# Mutational analysis of a minibinder against Immunity protein 50

Target, Immunity protein 50 from Pseudomonas (possibly a single domain of it): MKHWNELDGSIFLSKIFSYPVEIGKIALFSFTIENDQPSISMDFDIPEFPDNLPEKWKSTEYNMCRTGITCNDIKDLKILNLPVHEVFTVQINRENDYFTFEAISDSASIKFNTKFISITEPTVYINGPDDYYFK

Starting minibinder, 81 residues: DDDDDDYEDYFRLRIRREDGHAVITLSRVKRDDDEEEEEDVPFGDYSDGNFNIKRVGNKLYVKNLKTGFAWIIELNEALLQ

Structure prediction before any mutation:
Amino acid sequence: MKHWNELDGSIFLSKIFSYPVEIGKIALFSFTIENDQPSISMDFDIPEFPDNLPEKWKSTEYNMCRTGITCNDIKDLKILNLPVHEVFTVQINRENDYFTFEAISDSASIKFNTKFISITEPTVYINGPDDYYFK
Amino acid sequence: DDDDDDYEDYFRLRIRREDGHAVITLSRVKRDDDEEEEEDVPFGDYSDGNFNIKRVGNKLYVKNLKTGFAWIIELNEALLQ
């Protein structure tokens, strides 16, 4: 897959961006595993910023875009050296019956297979002094 | 059908950035429709009738005793303190 717009749940993302948003770098904010289904949820910043913001957001000087994914029916989960404050490069591939997810950084990796994957609705915010990870 | 009604008790491992550092929590979650109750559990070995968690160094071995699903999570040692 090449774009976040290809995931389920991407209607709002496709409204606030006038171009397809490539799957690539993320700055991980939170990572949650629930062993019930099992499921993984991730919240992260992307380097792209929306160019078609809703009118009620235009009165504020936002500069960061946060989104996330929700994955259900997880298999073959491997997490190596999961760090704080790291940028990952993400690849998502569609197989016949499932998706493969990989997030890889200089020192860490998150890899798993998931039957269902969706993107959460993006939000925008103002970064703090320590929160700018993209060049 | 009974599994659907009773499928509200599970484990949650969460890693989140707070105030410039990582916070890792392990909790037991009970969910009833609109309500969720979350109780922190000791990070490390844990066992009850539903779950078995075993820590070996920076690895957690997690098994759901009702489904038989199991996996291994390797964490950065700074997160395990």

The site comprises two stretches of the target, Leu28 to Pro38 and Leu77 to His85, each combining strand and loop. The binder's first strand pairs with the former through backbone hydrogen bonds, and its seventh strand pairs with the latter. All structures and binding effects described here are predicted by computation, not measured in the laboratory.

Each trial mutates the template, meaning the best binder so far, and is judged against it. Only an improved variant is carried forward.

## Trial 1. N64E

Binder Asn64, in the sixth strand, hydrogen-bonds to the backbone of target Asn35. Following N64E, predicted binding is essentially unaltered. The glutamate also hydrogen-bonds to Asn35, suggesting that either polar side chain can serve. The starting design remains the template.

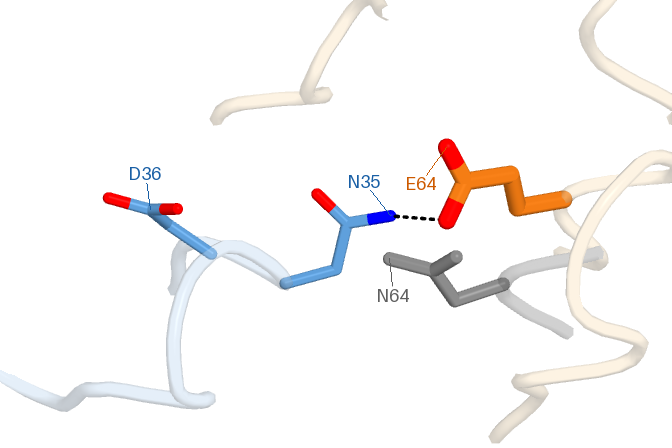
N64E near target Asn35 and Asp36, with the old side chain in gray, the new one in orange and target residues in blue. Only one of the repeated predictions is pictured each time, with dashes for its possible hydrogen bonds; the discussion ignores those that don't recur across predictions.

## Trial 2. F11Y

Phe11, in the binder's first strand, bonds to target Asn35 through its backbone. Relative to the template, F11Y makes the predicted interaction weaker. The variant cannot be placed reliably on the target. Only a hydroxyl has been added, so the position may prefer a wholly nonpolar side chain.

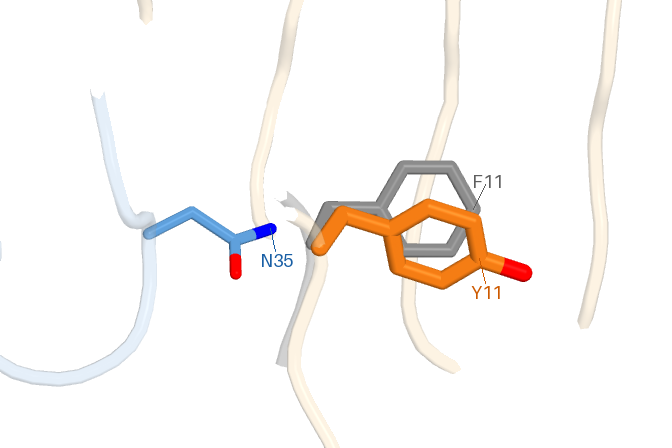
F11Y beside target Asn35.

## Trial 3. R16L, H21Q and N76F

Binder Arg16 rests on target Phe29 and Ser30, binder His21 grazes target Val84 and His85, and the binder's loop residue Asn76 lies against target Asn81. As a result of R16L, H21Q and N76F, predicted affinity is lost. The binding mode becomes uncertain, leaving no contacts from which to identify the mutation responsible.

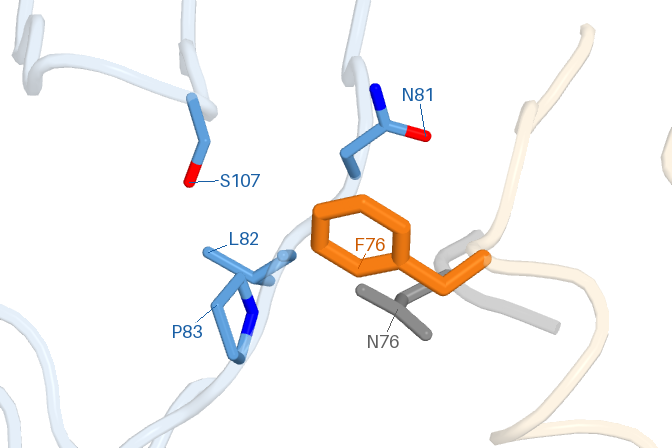
N76F with target Asn81, Leu82 and Pro83.

## Trial 4. R17Y and W71F

Arg17, in the binder's first strand, contacts target Phe29 and His85, forms a salt bridge with Asp131 and hydrogen-bonds to Tyr133. Trp71, in its seventh strand, covers target Ile33, Asn35, Pro38 and Leu77. Following R17Y and W71F, modelled binding is enhanced, and the variant becomes the template.

Tyr17 gives up the salt bridge but lies against target Leu28, Phe29, Pro83, Val84 and His85, hydrogen-bonding to the Pro83 backbone. Phe71 retains target Ile33 and Leu77, while binder Glu74 and Asn76 gain backbone bonds to target Leu82. An aromatic ring plausibly suits the largely nonpolar patch around position 17, although either mutation could account for the gain.

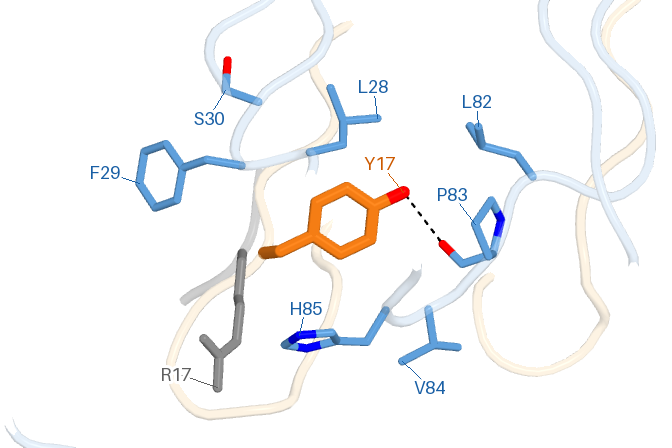
R17Y among target Leu28, Phe29, Pro83, Val84 and His85.

## Trial 5. Y17F

Y17F removes the hydroxyl from binder Tyr17, the residue bonded to the backbone of target Pro83. Relative to the template, the computed interaction is neither clearly stronger nor weaker. Phe17 loses that bond but contacts target Leu28, Phe29, Leu82 and Val84, so the ring appears to matter more than the hydroxyl. Tyr17 is retained.

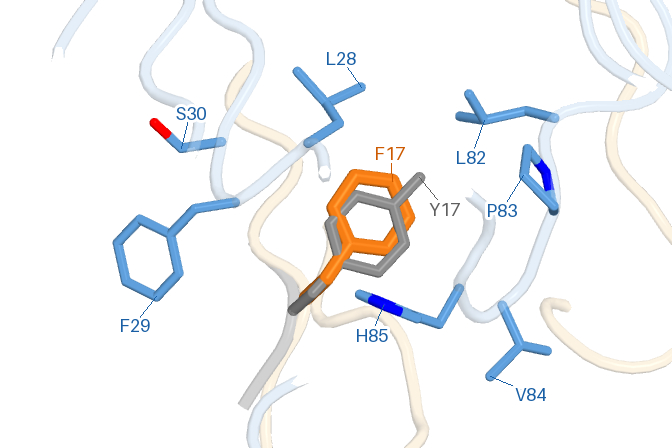
Y17F with target Leu28, Phe29, Leu82, Pro83 and Val84.

## Trial 6. F11I, R16F and K63L

Binder Phe11 makes backbone bonds to target Asn35, binder Arg16 touches target Ser30, and binder Lys63 has no persistent partner on the target. As a result of F11I, R16F and K63L, predicted affinity is gained, and all three enter the template.

Ile11 keeps the backbone bonds and adds packing against Asn35, Phe16 still touches Ser30, and Leu63 only brushes Asn35. Isoleucine and phenylalanine both suit β-strands and may steady the pairing, but the individual contributions are unresolved.

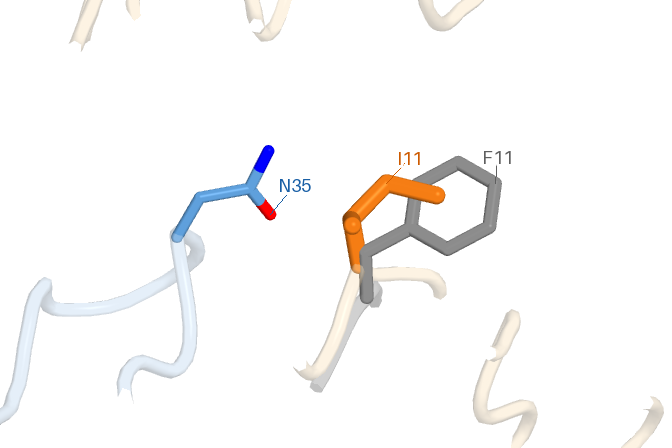
F11I beside target Asn35.

## Trial 7. L13Q, I15H and F69S

Binder Leu13 and Ile15 pair with the backbones of target Ile33 and Phe31, respectively, and Ile15 also packs against Phe31 and Leu82. Binder Phe69 covers target Asn35 and Pro38. Following L13Q, I15H and F69S, predicted binding is sharply reduced. No dependable arrangement of the complex emerges. Making three nonpolar residues polar probably deprives the interface of hydrophobic packing.

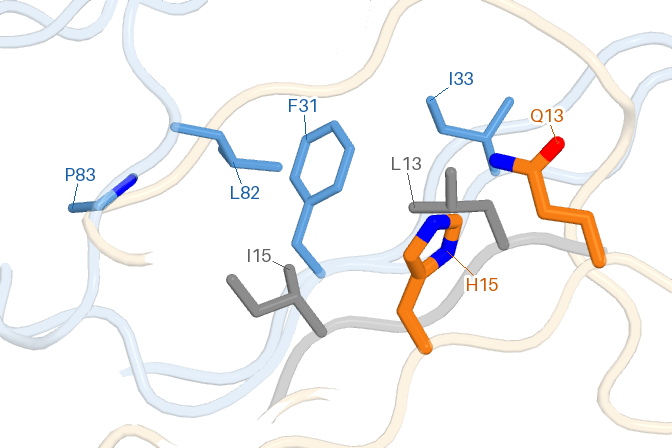
L13Q and I15H laid onto the earlier design's pose, near target Phe31, Ile33 and Leu82.

## Trial 8. R14V, F16V and F69M

Binder Arg14 touches target Thr32, binder Phe16 touches target Ser30, and binder Phe69 spans target Asn35 and Pro38. Relative to the template, R14V, F16V and F69M make the modelled interaction much weaker. Val14 keeps Thr32, Val16 meets target Phe29 instead of Ser30, and Met69 holds only Pro38. Binder Glu74 also loses its backbone bond to target Leu82. Removing two aromatic rings may loosen the fit, though neither is tested alone.

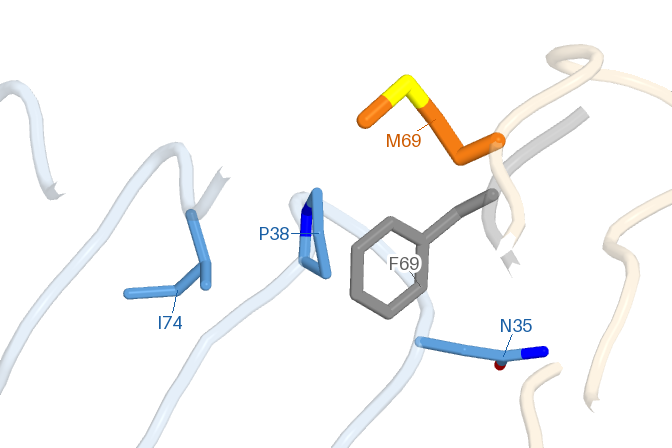
F69M with target Asn35, Pro38 and Ile74.

## Trial 9. F69Y, F71M and I73R

In the binder's seventh strand, Phe69 contacts target Asn35 and Pro38, Phe71 contacts target Ile33 and Leu77, and Ile73 contacts target Ile33, Ile79 and Leu82. As a result of F69Y, F71M and I73R, much predicted affinity is lost.

The binder shifts on the target, bringing Tyr69 against Asp76, Leu77 and Lys78, and Met71 against Ile79. Arg73 makes little contact, and binder Glu74 no longer pairs with target Ile79. A charge introduced among aliphatic side chains is a plausible cause, but is not isolated.

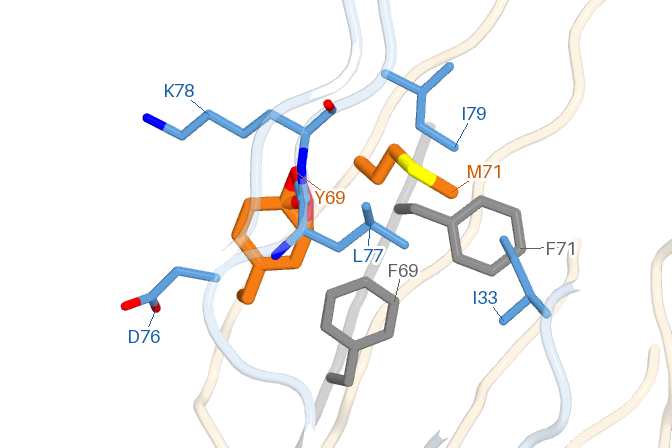
F69Y and F71M near target Ile33, Asp76, Leu77, Lys78 and Ile79, with the old binder laid onto the new pose.

## Trial 10. Y10F and R14K

Binder Tyr10 lies against target Glu34 and Asp36, and binder Arg14 against target Thr32. Following Y10F and R14K, computed binding is about the same. Phe10 keeps both partners, whereas Lys14 only skims target Phe31 and Thr32. Preserving the ring and the positive charge may be sufficient here. Neither mutation is kept.

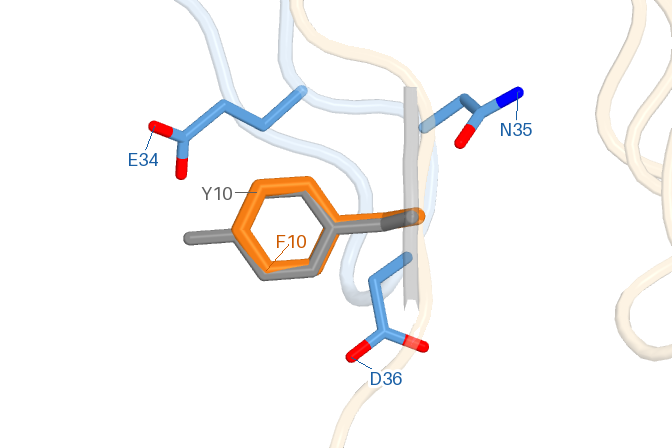
Y10F beside target Glu34, Asn35 and Asp36.

## Trial 11. I11R and E74V

Binder Ile11 bonds to and packs against target Asn35. Binder Glu74 makes backbone bonds with target Ile79, Asn81 and Leu82, and rests on Leu80. Relative to the template, I11R and E74V make the predicted interaction far weaker. The variant has no well-defined placement. Both pairing strands are altered together, so either could be responsible.

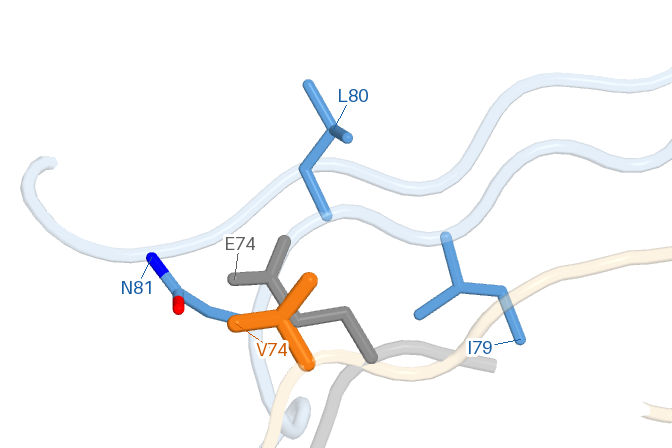
E74V with target Ile79, Leu80 and Asn81.

## Trial 12. I15T, Y17K and N76D

Binder Ile15 packs against target Phe31 and Leu82, and binder Tyr17 now contacts target Leu28, Phe29, Val84, His85 and Tyr132. Binder Asn76 touches target Asn81 and Val84 and hydrogen-bonds to Asn81 and Leu82. As a result of I15T, Y17K and N76D, modelled affinity declines.

Thr15 gains a bond to the target's Pro83 backbone but stops packing against Phe31. Lys17 retains only Phe29 and His85, and Asp76 scarcely reaches Asn81. The new polar bond apparently cannot offset the contacts surrendered.

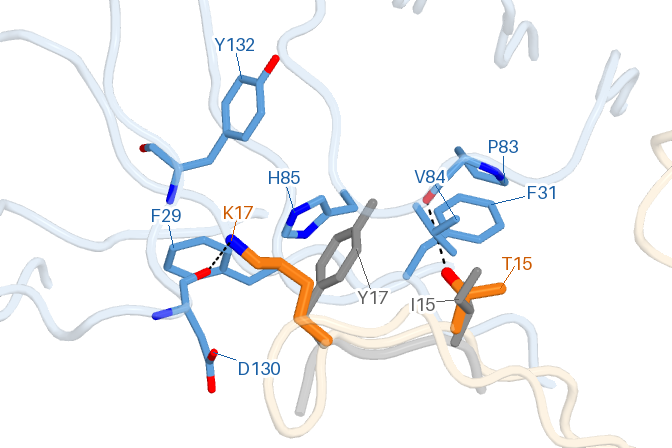
I15T and Y17K among target Phe29, Phe31, Pro83, Val84, His85 and Tyr132.

## Trial 13. L13K

Binder Leu13 pairs with the backbone of target Ile33. Following L13K, predicted binding is greatly reduced, and the binder can no longer be positioned with confidence. Lysine could make the same backbone bonds, so the likely difficulty is a charged side chain beside the nonpolar Ile33.

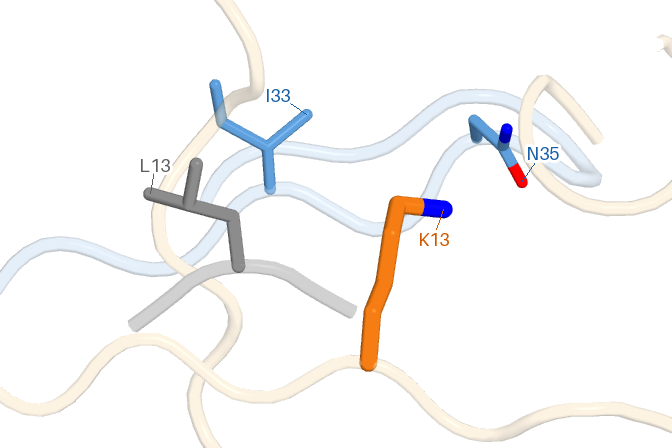
L13K laid onto the earlier design's pose, near target Ile33 and Asn35.

## Trial 14. E8L, R12L and E74K

Binder Glu8 sits near the similarly charged target Asp36, binder Arg12 contacts target Thr32 and forms a salt bridge with Glu34, and binder Glu74 pairs with the target's Ile79 to Leu82 segment. Relative to the template, E8L, R12L and E74K make the computed interaction much weaker. No reliable complex is obtained. Losing the salt bridge or reversing the charge at position 74 may outweigh any relief of repulsion.

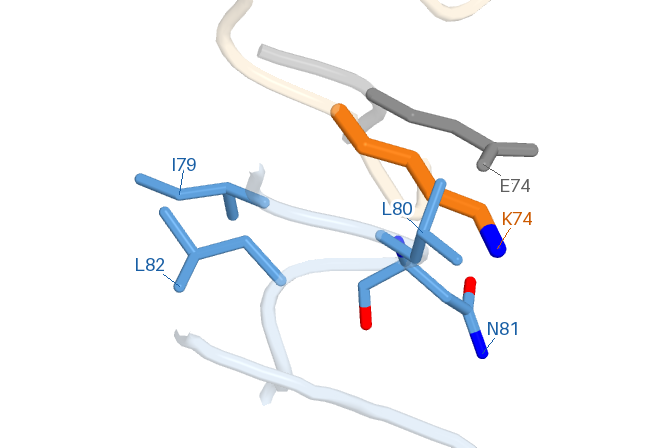
E74K laid onto the earlier design's pose, near target Ile79, Leu80, Asn81 and Leu82.

## Trial 15. I11G

Binder Ile11 engages target Asn35 through both packing and backbone bonds. As a result of I11G, predicted affinity falls steeply. Gly11 makes no lasting contact with the target. Glycine is flexible and offers no side chain, so a nonpolar residue may be needed to hold this part of the strand in place.

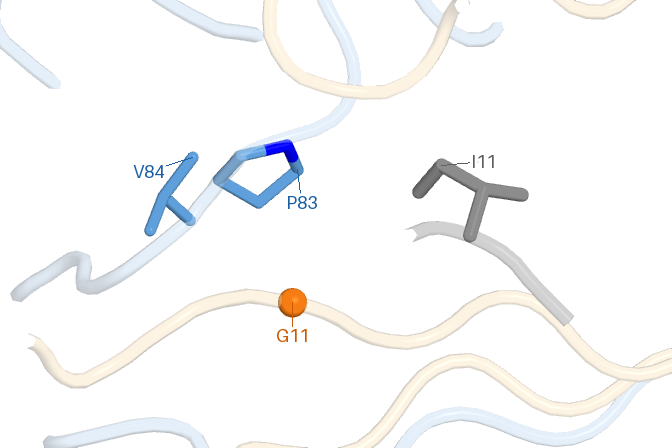
I11G with target Pro83 and Val84, the old binder being laid onto the new pose.

## Trial 16. L13P and V62I

Binder Leu13 pairs with target Ile33, while Val62, in the binder's sixth strand, grazes target Asn35. Following L13P and V62I, modelled binding is severely reduced. Pro13 keeps a backbone bond to Ile33 and packs against it, and Ile62 remains peripheral, but binder Ile11 loses its backbone pairing with Asn35. Proline lacks an amide hydrogen and may distort the strand, making it the likelier cause.

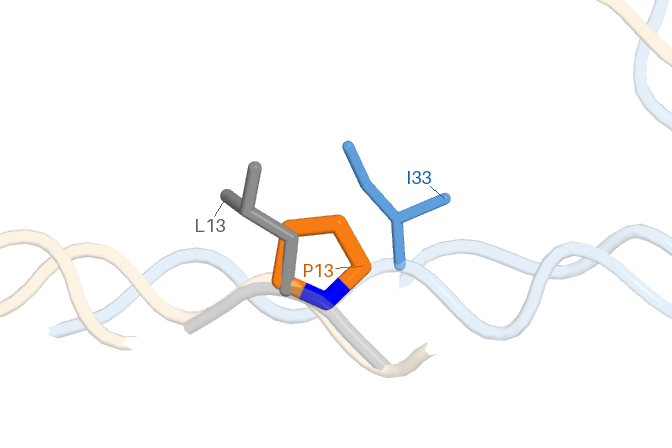
L13P beside target Ile33.

## Trial 17. N76A

Asn76, in the loop after the binder's seventh strand, hydrogen-bonds to target Asn81, touches Val84 and shares a backbone bond with Leu82. Relative to the template, N76A makes the predicted interaction stronger, and it is carried forward.

Ala76 forfeits the bond to Asn81 but keeps the backbone bond and packs against Asn81 and Leu82. Elsewhere, binder Leu13, Ala22 and Phe69 gain contacts with target Ile33, Pro83 and Leu77, respectively. The small side chain may let the surfaces settle closer together.

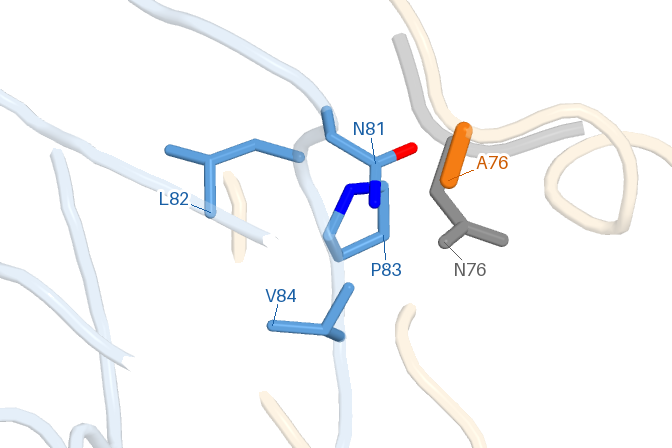
N76A with target Asn81, Leu82, Pro83 and Val84.

## Trial 18. Y10F, I15V and F69V

Binder Tyr10 contacts target Glu34 and Asp36, binder Ile15 contacts target Phe31 and Leu82, and binder Phe69 now reaches target Asn35, Pro38, Ile74 and Leu77. As a result of Y10F, I15V and F69V, a large share of predicted affinity is lost. Phe10 keeps its partners, but Val15 stops packing against Phe31 and Val69 holds only Pro38. Since Y10F is tolerated in trial 10, the two smaller side chains probably underfill the interface.

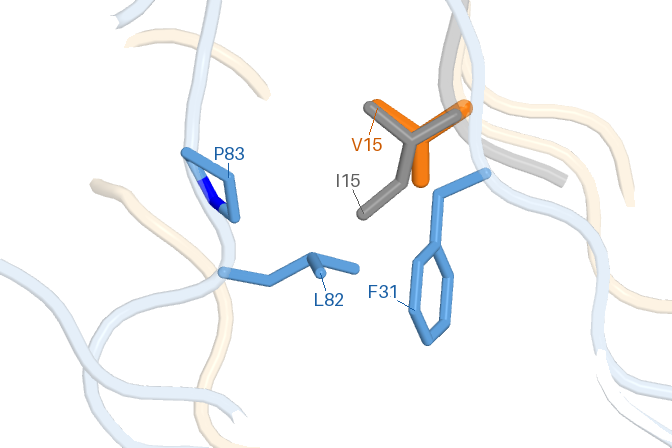
I15V with target Phe31, Leu82 and Pro83.

## Trial 19. L13Y, I15V and L79V

Binder Leu13 packs against target Ile33, binder Ile15 against target Phe31 and Leu82, and the binder's loop residue Leu79 brushes target Pro83. Following L13Y, I15V and L79V, computed binding is reduced. Tyr13 contacts both Phe31 and Ile33, Val79 rests on Pro83, and Val15 again loses its packing against Phe31. That recurring loss may contribute, but the contacts do not clearly explain the result.

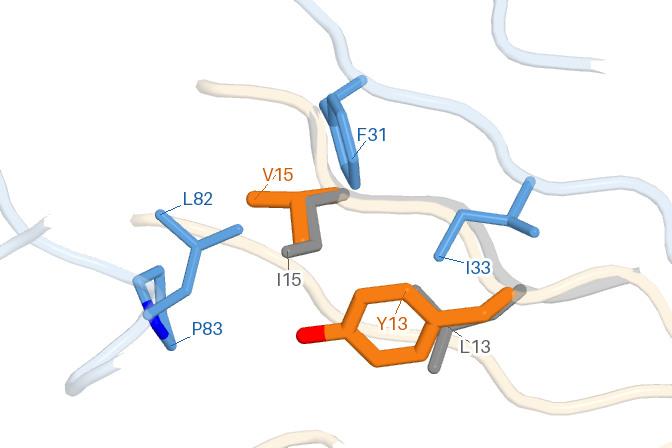
L13Y and I15V among target Phe31, Ile33, Leu82 and Pro83.

## The resulting design and the target's preferences

The best design arises in trial 17 and carries F11I, R16F, R17Y, K63L, W71F and N76A. Its interface is modelled with confidence, and it is predicted to bind far better than the starting design.

Final sequence: DDDDDDYEDYIRLRIFYEDGHAVITLSRVKRDDDEEEEEDVPFGDYSDGNFNIKRVGNKLYVLNLKTGFAFIIELAEALLQ

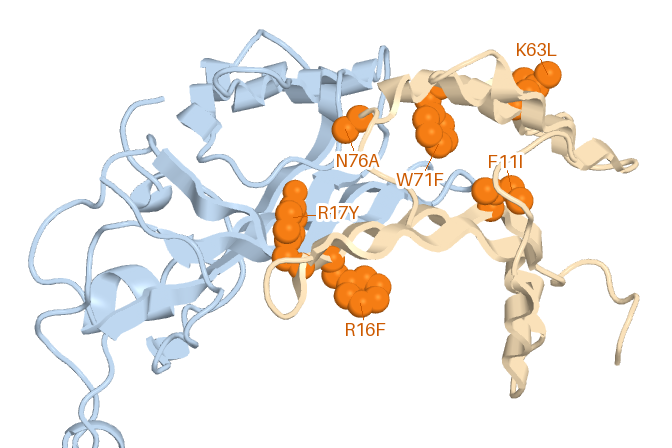
The final complex, with the target in pale blue, the binder in pale orange and side chains that differ from the start as orange spheres.

The predictions favor a binder that pairs backbones with both target stretches, Phe29 to Asn35 and Ile79 to Leu82, and supports that pairing with nonpolar side chains. In the binder's first strand, these are isoleucine at 11, leucine at 13, isoleucine at 15 against target Phe31 and Leu82, and an aromatic ring at 17, with or without a hydroxyl. Single mutations favor alanine over asparagine at binder position 76, and argue against glycine or tyrosine at 11 and lysine at 13.

The evidence elsewhere comes mainly from combined mutations and is less certain. It favors phenylalanine at binder positions 16, 69 and 71, isoleucine at 73, glutamate at 74, and the salt bridge from binder Arg12 to target Glu34. Binder positions 10, 14 and 64 tolerate modest changes. The predictions disfavor proline in the pairing strand, smaller side chains at 15 and 69, and polar or charged residues facing the target's hydrophobic surface at Phe31, Ile33, Ile79 and Leu82.